The starting design is a 121-residue nanobody directed at a bacterial lipocalin-like domain-containing protein, of which the sequence here may be a single domain. All structures and changes in binding are computational predictions, and none has been confirmed by measurement.

Target: MITAEDVHGTWRLTAVRAVDASGAPLPDPYGPVPMGRLVLRPDGRMIAMVSDGRTALPPGAVRAYASYCGNYVVEDATLKTLVDAAHLPSMVGTIAVRRLELHDGELSLLPPRQPDGRQHDLRWERAGPA

Starting design: QVQLVESGGGLVQAGGSLRLSCAASGFTLSDYPVHWYRQAPGKEREWVAAIRSIDNGTHYADSVKGRFTISRDNAKNTVYLQMNSLKPEDTAVYYCNVAILTPARKIYDYWGQGTQVTVSA

Folding the sequences together gives this model.
């Protein structure tokens, strides 16, 4: 069972995958070069930032970007953050819920399925000593 | 015990107005951001509006901007949603929501039972 202690530290984004309602692969939501950081402090503070990390985007494209921070707990292999700042104002005061999977040092954060059944999987590796 | 109670829903003709109330008991509502959501039959719950605790900043879904206003009355421990220029698309059950992180590191997500708003053409 994953605990808060298991996930403390600084993490570097390595991939963001998506599947549709049937489990079939979709294009990567943050492009071929996702970039981001996840910091989970022992005092219960966290911040996450995820972006399409390509130097140049196709003309007219909007760079995929998401960020939020707040106070978190880990319950039942689930990361719950009471958000106090975010790229979307509608997130402030809500609970961001991410299922946790930890395998061979790779952390997956799985948000709830979107209304159309899409599932994102954000994958992270430790950025330095634990 | 923490409780949220919505009221003020009803039947109204398109173009009309309603004022919803979210009354809180068991905690001080002004200490927390408050959200309004709505859910039409067969649809997923949709965010509508929020009021922040620290600066009373307000935010709205694009579908309601300019028509709805969220406000807070601290003396009554109540948050309001003033809904003007109502459209049939606004028909839904409206819920208020507050999330609380306790000193014991527990997150509680409180919802009222909802109040029905029906907008006739």
């Amino acid at each position: 069972m994953i605990t808060a202690e298991d996930v403390h530290g600084t993490w570097r984004l390595t991939a963001v995958r998506a599947v549709d309602a049937s489990g079939a692969p979709l294009p990567d939501p943050y492009g071929p070069v996702p970039m981001g950081r996840l910091v989970l402090r022992p005092d219960g503070r966290m911040i996450a930032m995820v972006s399409d990390g390509r130097t140049a985007l196709p003309p007219g494209a909007v760079r995929a970007y998401a960020s939020y921070c707040g106070n978190y707990v880990v319950e039942d292999a689930t990361l719950k953050t009471l958000v106090d700042a975010a790229h979307l104002p509608s997130m402030v005061g809500t609970i961001a819920v991410r299922r946790l999977e930890l395998h061979d040092g790779e952390l997956s954060l799985l948000p709830p399925r979107q209304p159309d059944g899409r599932q994102h999987d954000l994958r992270w590796e430790r950025a330095g000593p634990a | 015990q923490v409780q949220l109670v919505e009221s003020g829903g009803g039947l109204v003709q398109a173009g009309g107005s309603l004022r919803l109330s979210c009354a809180a008991s068991g905690f001080t509502l002004s200490d927390y951001p408050v959200h309004w959501y709505r859910q039409a039959p067969g649809k997923e719950r949709e965010w509508v509006a929020a009021i922040r605790s620290i600066d009373n900043g307000t935010h709205y879904a694009d579908s309601v901007k300019g028509r709805f206003t969220i406000s807070r009355d601290n003396a009554k421990n109540t948050v309001y949603l003033q809904m003007n220029s109502l459209k049939p698309e606004d028909t839904a059950v409206y819920y208020c929501n507050v999330a609380i992180l306790t000193p014991a590191r527990k997150i509680y997500d409180y919802w009222g039972q909802g109040t029905q708003v029906t907008v006739s053409a």

Residues are numbered sequentially along each chain, not by an antibody scheme. The binder's CDR3 lies across the target's strands: Leu101 touches target Asn71, Arg105 hydrogen-bonds to the backbone of Tyr72 and touches Val73, and Ile107 rests on Val73, Lys80 and Ile95. Binder Ala99 and Asp109 also meet that isoleucine.

In CDR1, Pro33 sits against target Gly93, while His35 hydrogen-bonds to the backbone of Val92 and touches Thr94. Binder His59 and Trp47 contact the target's helical Pro89 and Ser90, respectively, and framework Glu44 reaches target Pro115. Each variant is built on and compared with the parent, meaning the best design up to that point.

With isoleucine 107 mutated to leucine in CDR3, the binder's predicted affinity rises. Leucine stays against target Lys80 and Ile95 but gives up Val73. The two side chains are equally large and nonpolar, so the benefit may come from where they branch, although the contacts alone do not explain it. This variant becomes the parent.

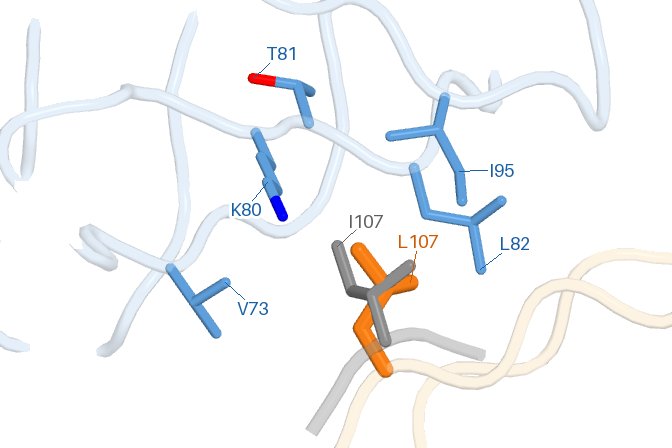
Isoleucine 107 to leucine near target Val73, Lys80, Thr81, Leu82 and Ile95, with the old side chain gray, the new one orange and target residues blue. The close-ups each come from a single predicted structure, whose polar contacts are dashed; the text follows the consensus of the predictions, so the two can differ.

Next is aspartate 109 to asparagine, also in CDR3, and predicted affinity worsens. Both residues lie against target Ile95, so no lost contact accounts for the drop. The mutation keeps the shape but removes a negative charge, which may matter to the loop or its surroundings. Asp109 stays.

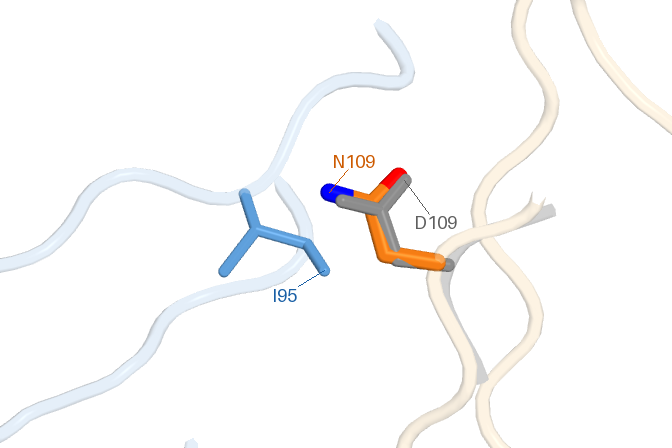
Aspartate 109 to asparagine beside target Ile95.

Given serine 53 to proline in CDR2 and alanine 99 to valine in CDR3, the variant is expected to fall far short of the parent. In the parent, Ser53 has no consistent target contact and Ala99 sits against target Ile95; the variant cannot be placed reliably on the target. Proline could distort CDR2, or valine could crowd a close fit, but their effects cannot be separated. Neither is kept.

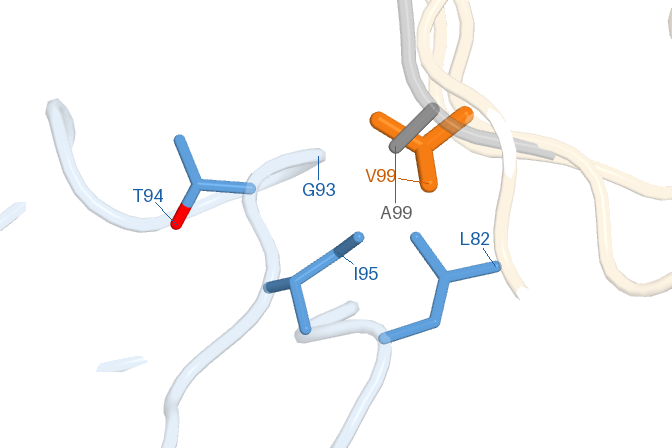
Alanine 99 to valine near target Leu82, Gly93, Thr94 and Ile95.

The binder bearing leucine 107 to phenylalanine is predicted to underperform the parent. Where leucine touches target Lys80 and Ile95, the ring also reaches Tyr72, Val73, Thr81 and Leu82. Broader contact does not translate into a gain, perhaps because a rigid ring is harder to seat against these strands. Leu107 remains.

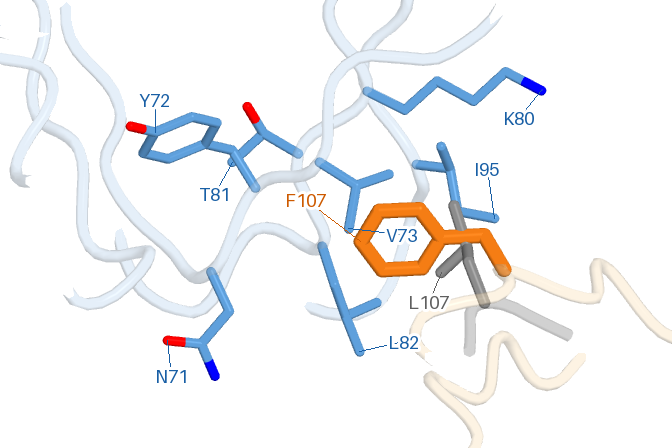
Leucine 107 to phenylalanine among target Asn71, Tyr72, Val73, Lys80, Thr81, Leu82 and Ile95.

In this binder, arginine 105 to glycine sharply reduces predicted binding. The parent's Arg105 hydrogen-bonds to the backbone of target Tyr72, whereas the variant has no dependable bound arrangement. Glycine removes a long side chain rich in hydrogen-bond donors and adds flexibility to CDR3, and either could unsettle the interface. Arg105 is retained.

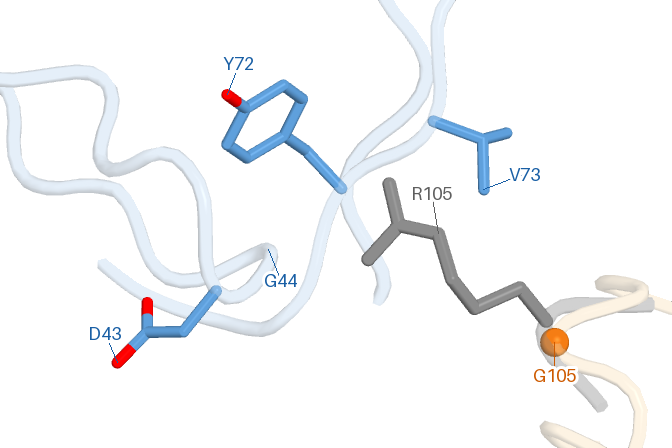
Arginine 105 to glycine near target Asp43, Gly44, Tyr72 and Val73.

With arginine 52 mutated to tyrosine in CDR2, modelled affinity rises. Arginine makes no lasting contact with the target, but tyrosine hydrogen-bonds to the backbone of target Pro89 and lies against Val92. Binder His35 also gains a contact with target Ser90. Tyrosine plausibly suits this spot because its ring can cover a nonpolar side chain while its hydroxyl can reach an exposed backbone group. This variant is the new parent.

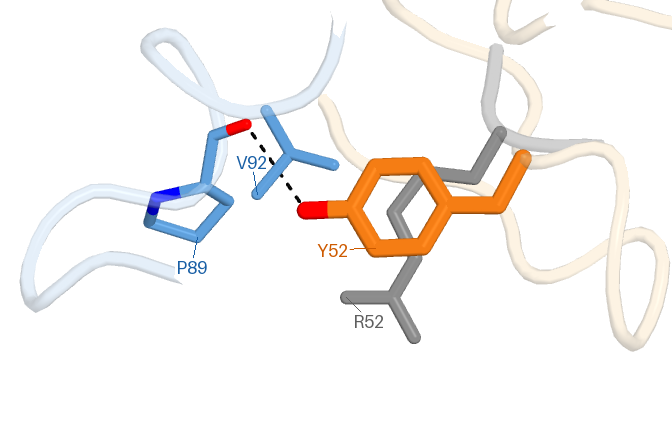
Arginine 52 to tyrosine beside target Pro89 and Val92.

For proline 33 to asparagine in CDR1, predicted affinity worsens. Asparagine touches target Gly93 just as proline does, but binder His35 loses its contact with target Ser90. A polar amide that gains no hydrogen bond to the target may be a poor substitute for a compact nonpolar ring. Pro33 stays.

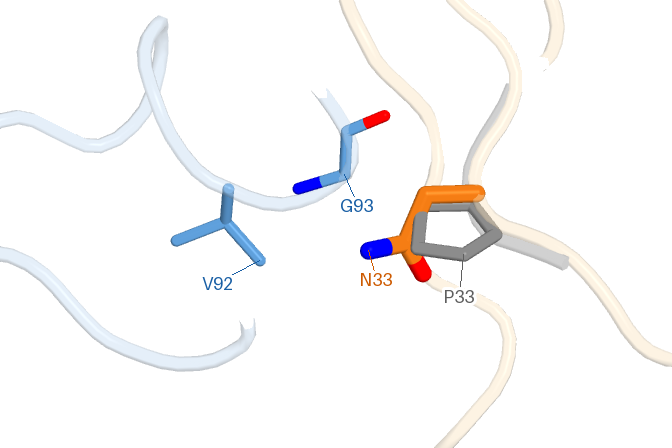
Proline 33 to asparagine beside target Val92 and Gly93.

Given alanine 104 to glycine in CDR3, the variant is expected to roughly equal the parent. Neither residue engages the target consistently, which fits the small consequence of removing a methyl group. Binder Pro33 picks up a contact with target Val92, without a clear benefit. The mutation is not carried forward.

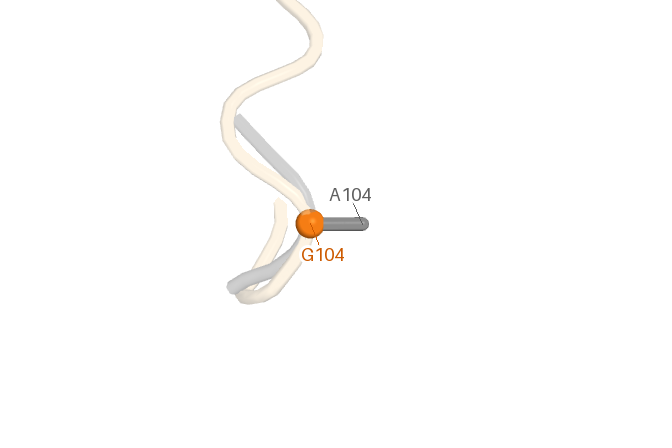
Alanine 104 to glycine, with no target residue close enough to be drawn.

The binder bearing isoleucine 54 to glycine in CDR2 and leucine 101 to glutamate in CDR3 is predicted to outperform the parent. Position 54 has no stable target contact before or after. At 101, leucine only rests against target Asn71, while glutamate keeps that contact and adds a hydrogen bond, a natural pairing of carboxylate and amide.

Elsewhere, binder Pro33 gains target Val92 and Ala99 gains Thr94, while Asp109 eases away from Ile95. The new hydrogen bond is a plausible reason for the improvement, but neither mutation is tested alone. Both pass into the new parent.

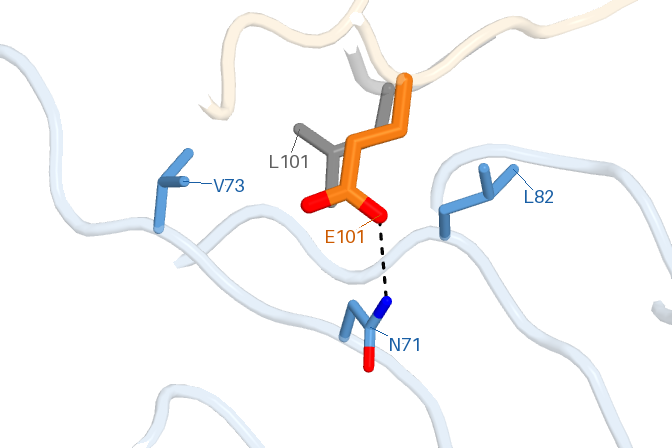
Leucine 101 to glutamate near target Asn71, Val73 and Leu82.

In this binder, proline 33 to alanine leaves predicted binding about the same. Proline sits against target Val92 and Gly93, which alanine only grazes. The ring thus seems dispensable when the replacement is small and nonpolar. With no clear gain, the parent keeps Pro33.

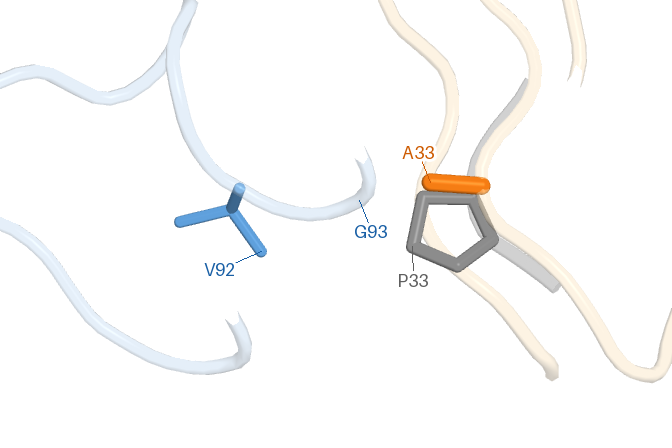
Proline 33 to alanine beside target Val92 and Gly93.

With leucine 107 mutated to phenylalanine on the current parent, predicted affinity stays roughly where it is. Leucine here already touches target Val73, Lys80, Leu82 and Ile95, and phenylalanine adds Asn71, Tyr72 and Thr81. Binder Arg105 gains a hydrogen bond to the backbone of target Gly44 and a contact with Asn71, and Asp109 regains Ile95, but Ala99 loses Thr94.

The same mutation is unfavorable on the earlier parent, so its cost appears to depend on the surrounding residues. In neither setting do the extra contacts beat leucine, which is kept.

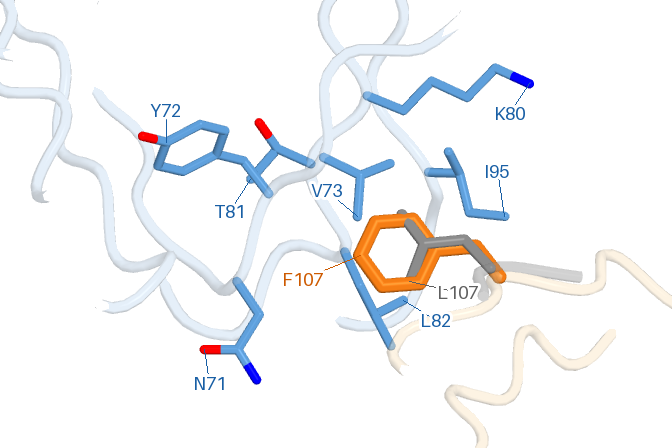
Leucine 107 to phenylalanine among target Asn71, Tyr72, Val73, Lys80, Thr81, Leu82 and Ile95.

The next mutation is proline 33 to tyrosine, and modelled affinity worsens. Tyr33 still touches target Val92 and Gly93, and binder Asp109 regains Ile95. However, binder Tyr52 loses its hydrogen bond to target Pro89 and its packing against Pro89 and Val92. The bulky new ring probably competes with Tyr52 for space, so a mutation can preserve its own contacts while costing a neighbor's. The parent is unchanged.

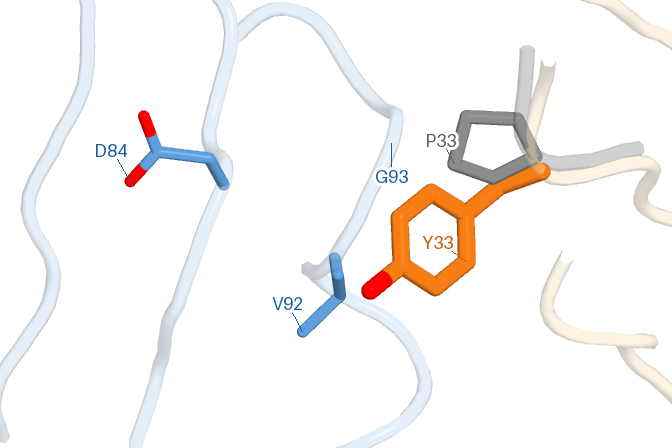
Proline 33 to tyrosine near target Asp84, Val92 and Gly93.

Given proline 33 to methionine and, in CDR3, isoleucine 100 to leucine, the variant is expected to bind far more weakly than the parent. In the parent, Pro33 lies against target Val92 and Gly93, and Ile100 just brushes Leu82. The variant yields no trustworthy placement. A long methionine might crowd position 33, or leucine might alter the support of CDR3, but neither can be singled out. Both are dropped.

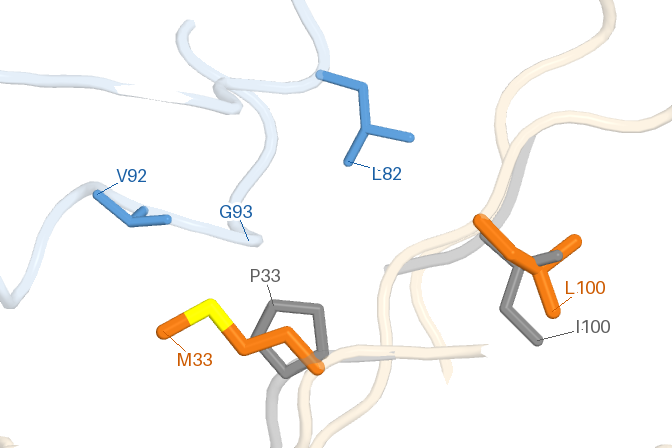
Proline 33 to methionine and isoleucine 100 to leucine near target Leu82, Val92 and Gly93.

The binder bearing aspartate 109 to glutamate is predicted to perform much like the parent. Both side chains make only glancing contact with target Ile95. Alongside the asparagine result on an earlier parent, this suggests that charge matters more than length here, although no charged partner on the target is evident. Asp109 stays.

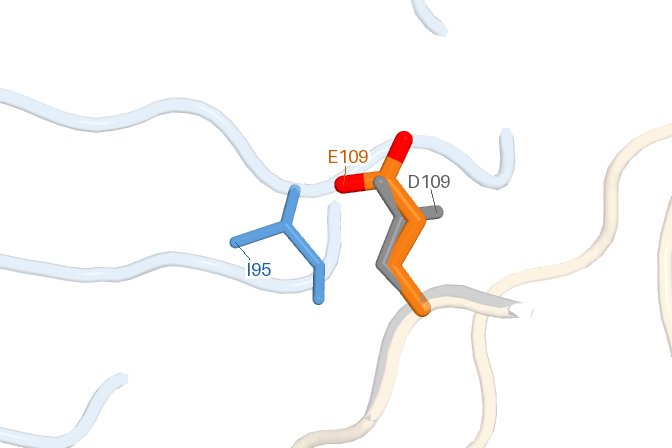
Aspartate 109 to glutamate beside target Ile95.

In this binder, histidine 35 to glutamine together with glutamate 101 to histidine greatly reduces predicted binding. The parent's His35 hydrogen-bonds to the backbone of target Val92 and touches Ser90 and Thr94, while Glu101 hydrogen-bonds to Asn71. No convincing bound structure emerges for the variant. Both replacements can form hydrogen bonds, but perhaps not with the geometry needed, and either or both could be responsible. Neither is adopted.

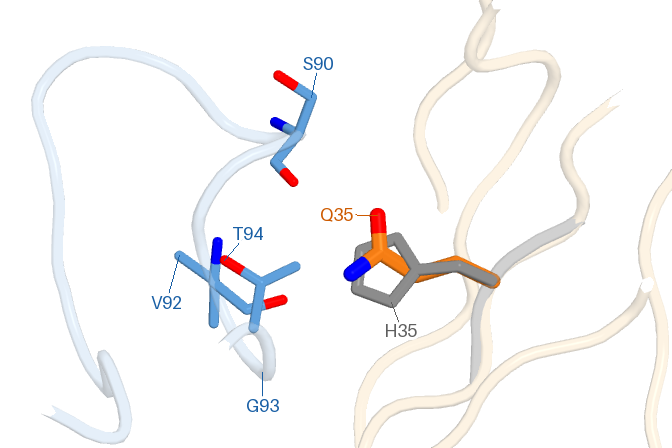
Histidine 35 to glutamine, with the variant laid onto the earlier design's pose, near target Ser90, Val92, Gly93 and Thr94.

The best design overall combines isoleucine 107 to leucine, arginine 52 to tyrosine, isoleucine 54 to glycine and leucine 101 to glutamate. It is predicted to bind far better than the starting design, and its interface is modelled with confidence. That interface also includes a salt bridge between the unmutated binder Lys106 and target Glu75.

Final design: QVQLVESGGGLVQAGGSLRLSCAASGFTLSDYPVHWYRQAPGKEREWVAAIYSGDNGTHYADSVKGRFTISRDNAKNTVYLQMNSLKPEDTAVYYCNVAIETPARKLYDYWGQGTQVTVSA

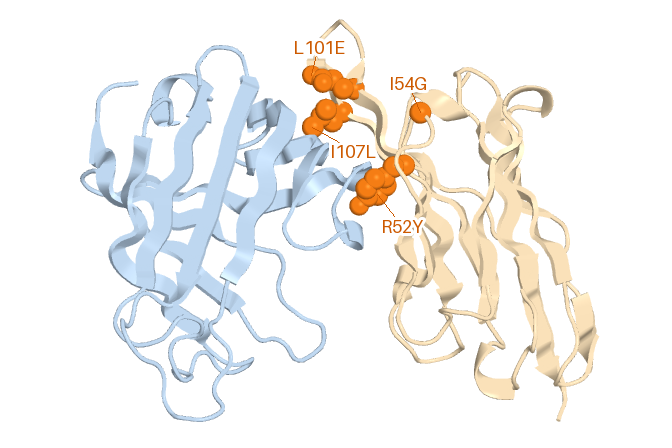
The whole final complex, with the target pale blue, the binder pale orange and the side chains that differ from the start shown as orange spheres.

Along the target's strands, the predictions favor a medium-sized aliphatic residue, leucine, at binder position 107 to cover Val73, Lys80, Leu82 and Ile95. They favor keeping arginine at 105 for the backbone of target Tyr72, and an acidic residue at 109. Glutamate at 101 offers a hydrogen bond to target Asn71, though its benefit is seen only together with Gly54.

Around the target's helix and the residues that follow it, the predictions favor tyrosine at 52 for Pro89 and Val92, with a small nonpolar residue, proline or alanine, at 33. Binder His35 and Ala99 also sit in this part of the interface and are safest left alone, although both are changed only in paired mutations. The predictions argue against a bulky or polar side chain at 33, glycine at 105, asparagine at 109, and enlarging 107 merely to touch more of the target.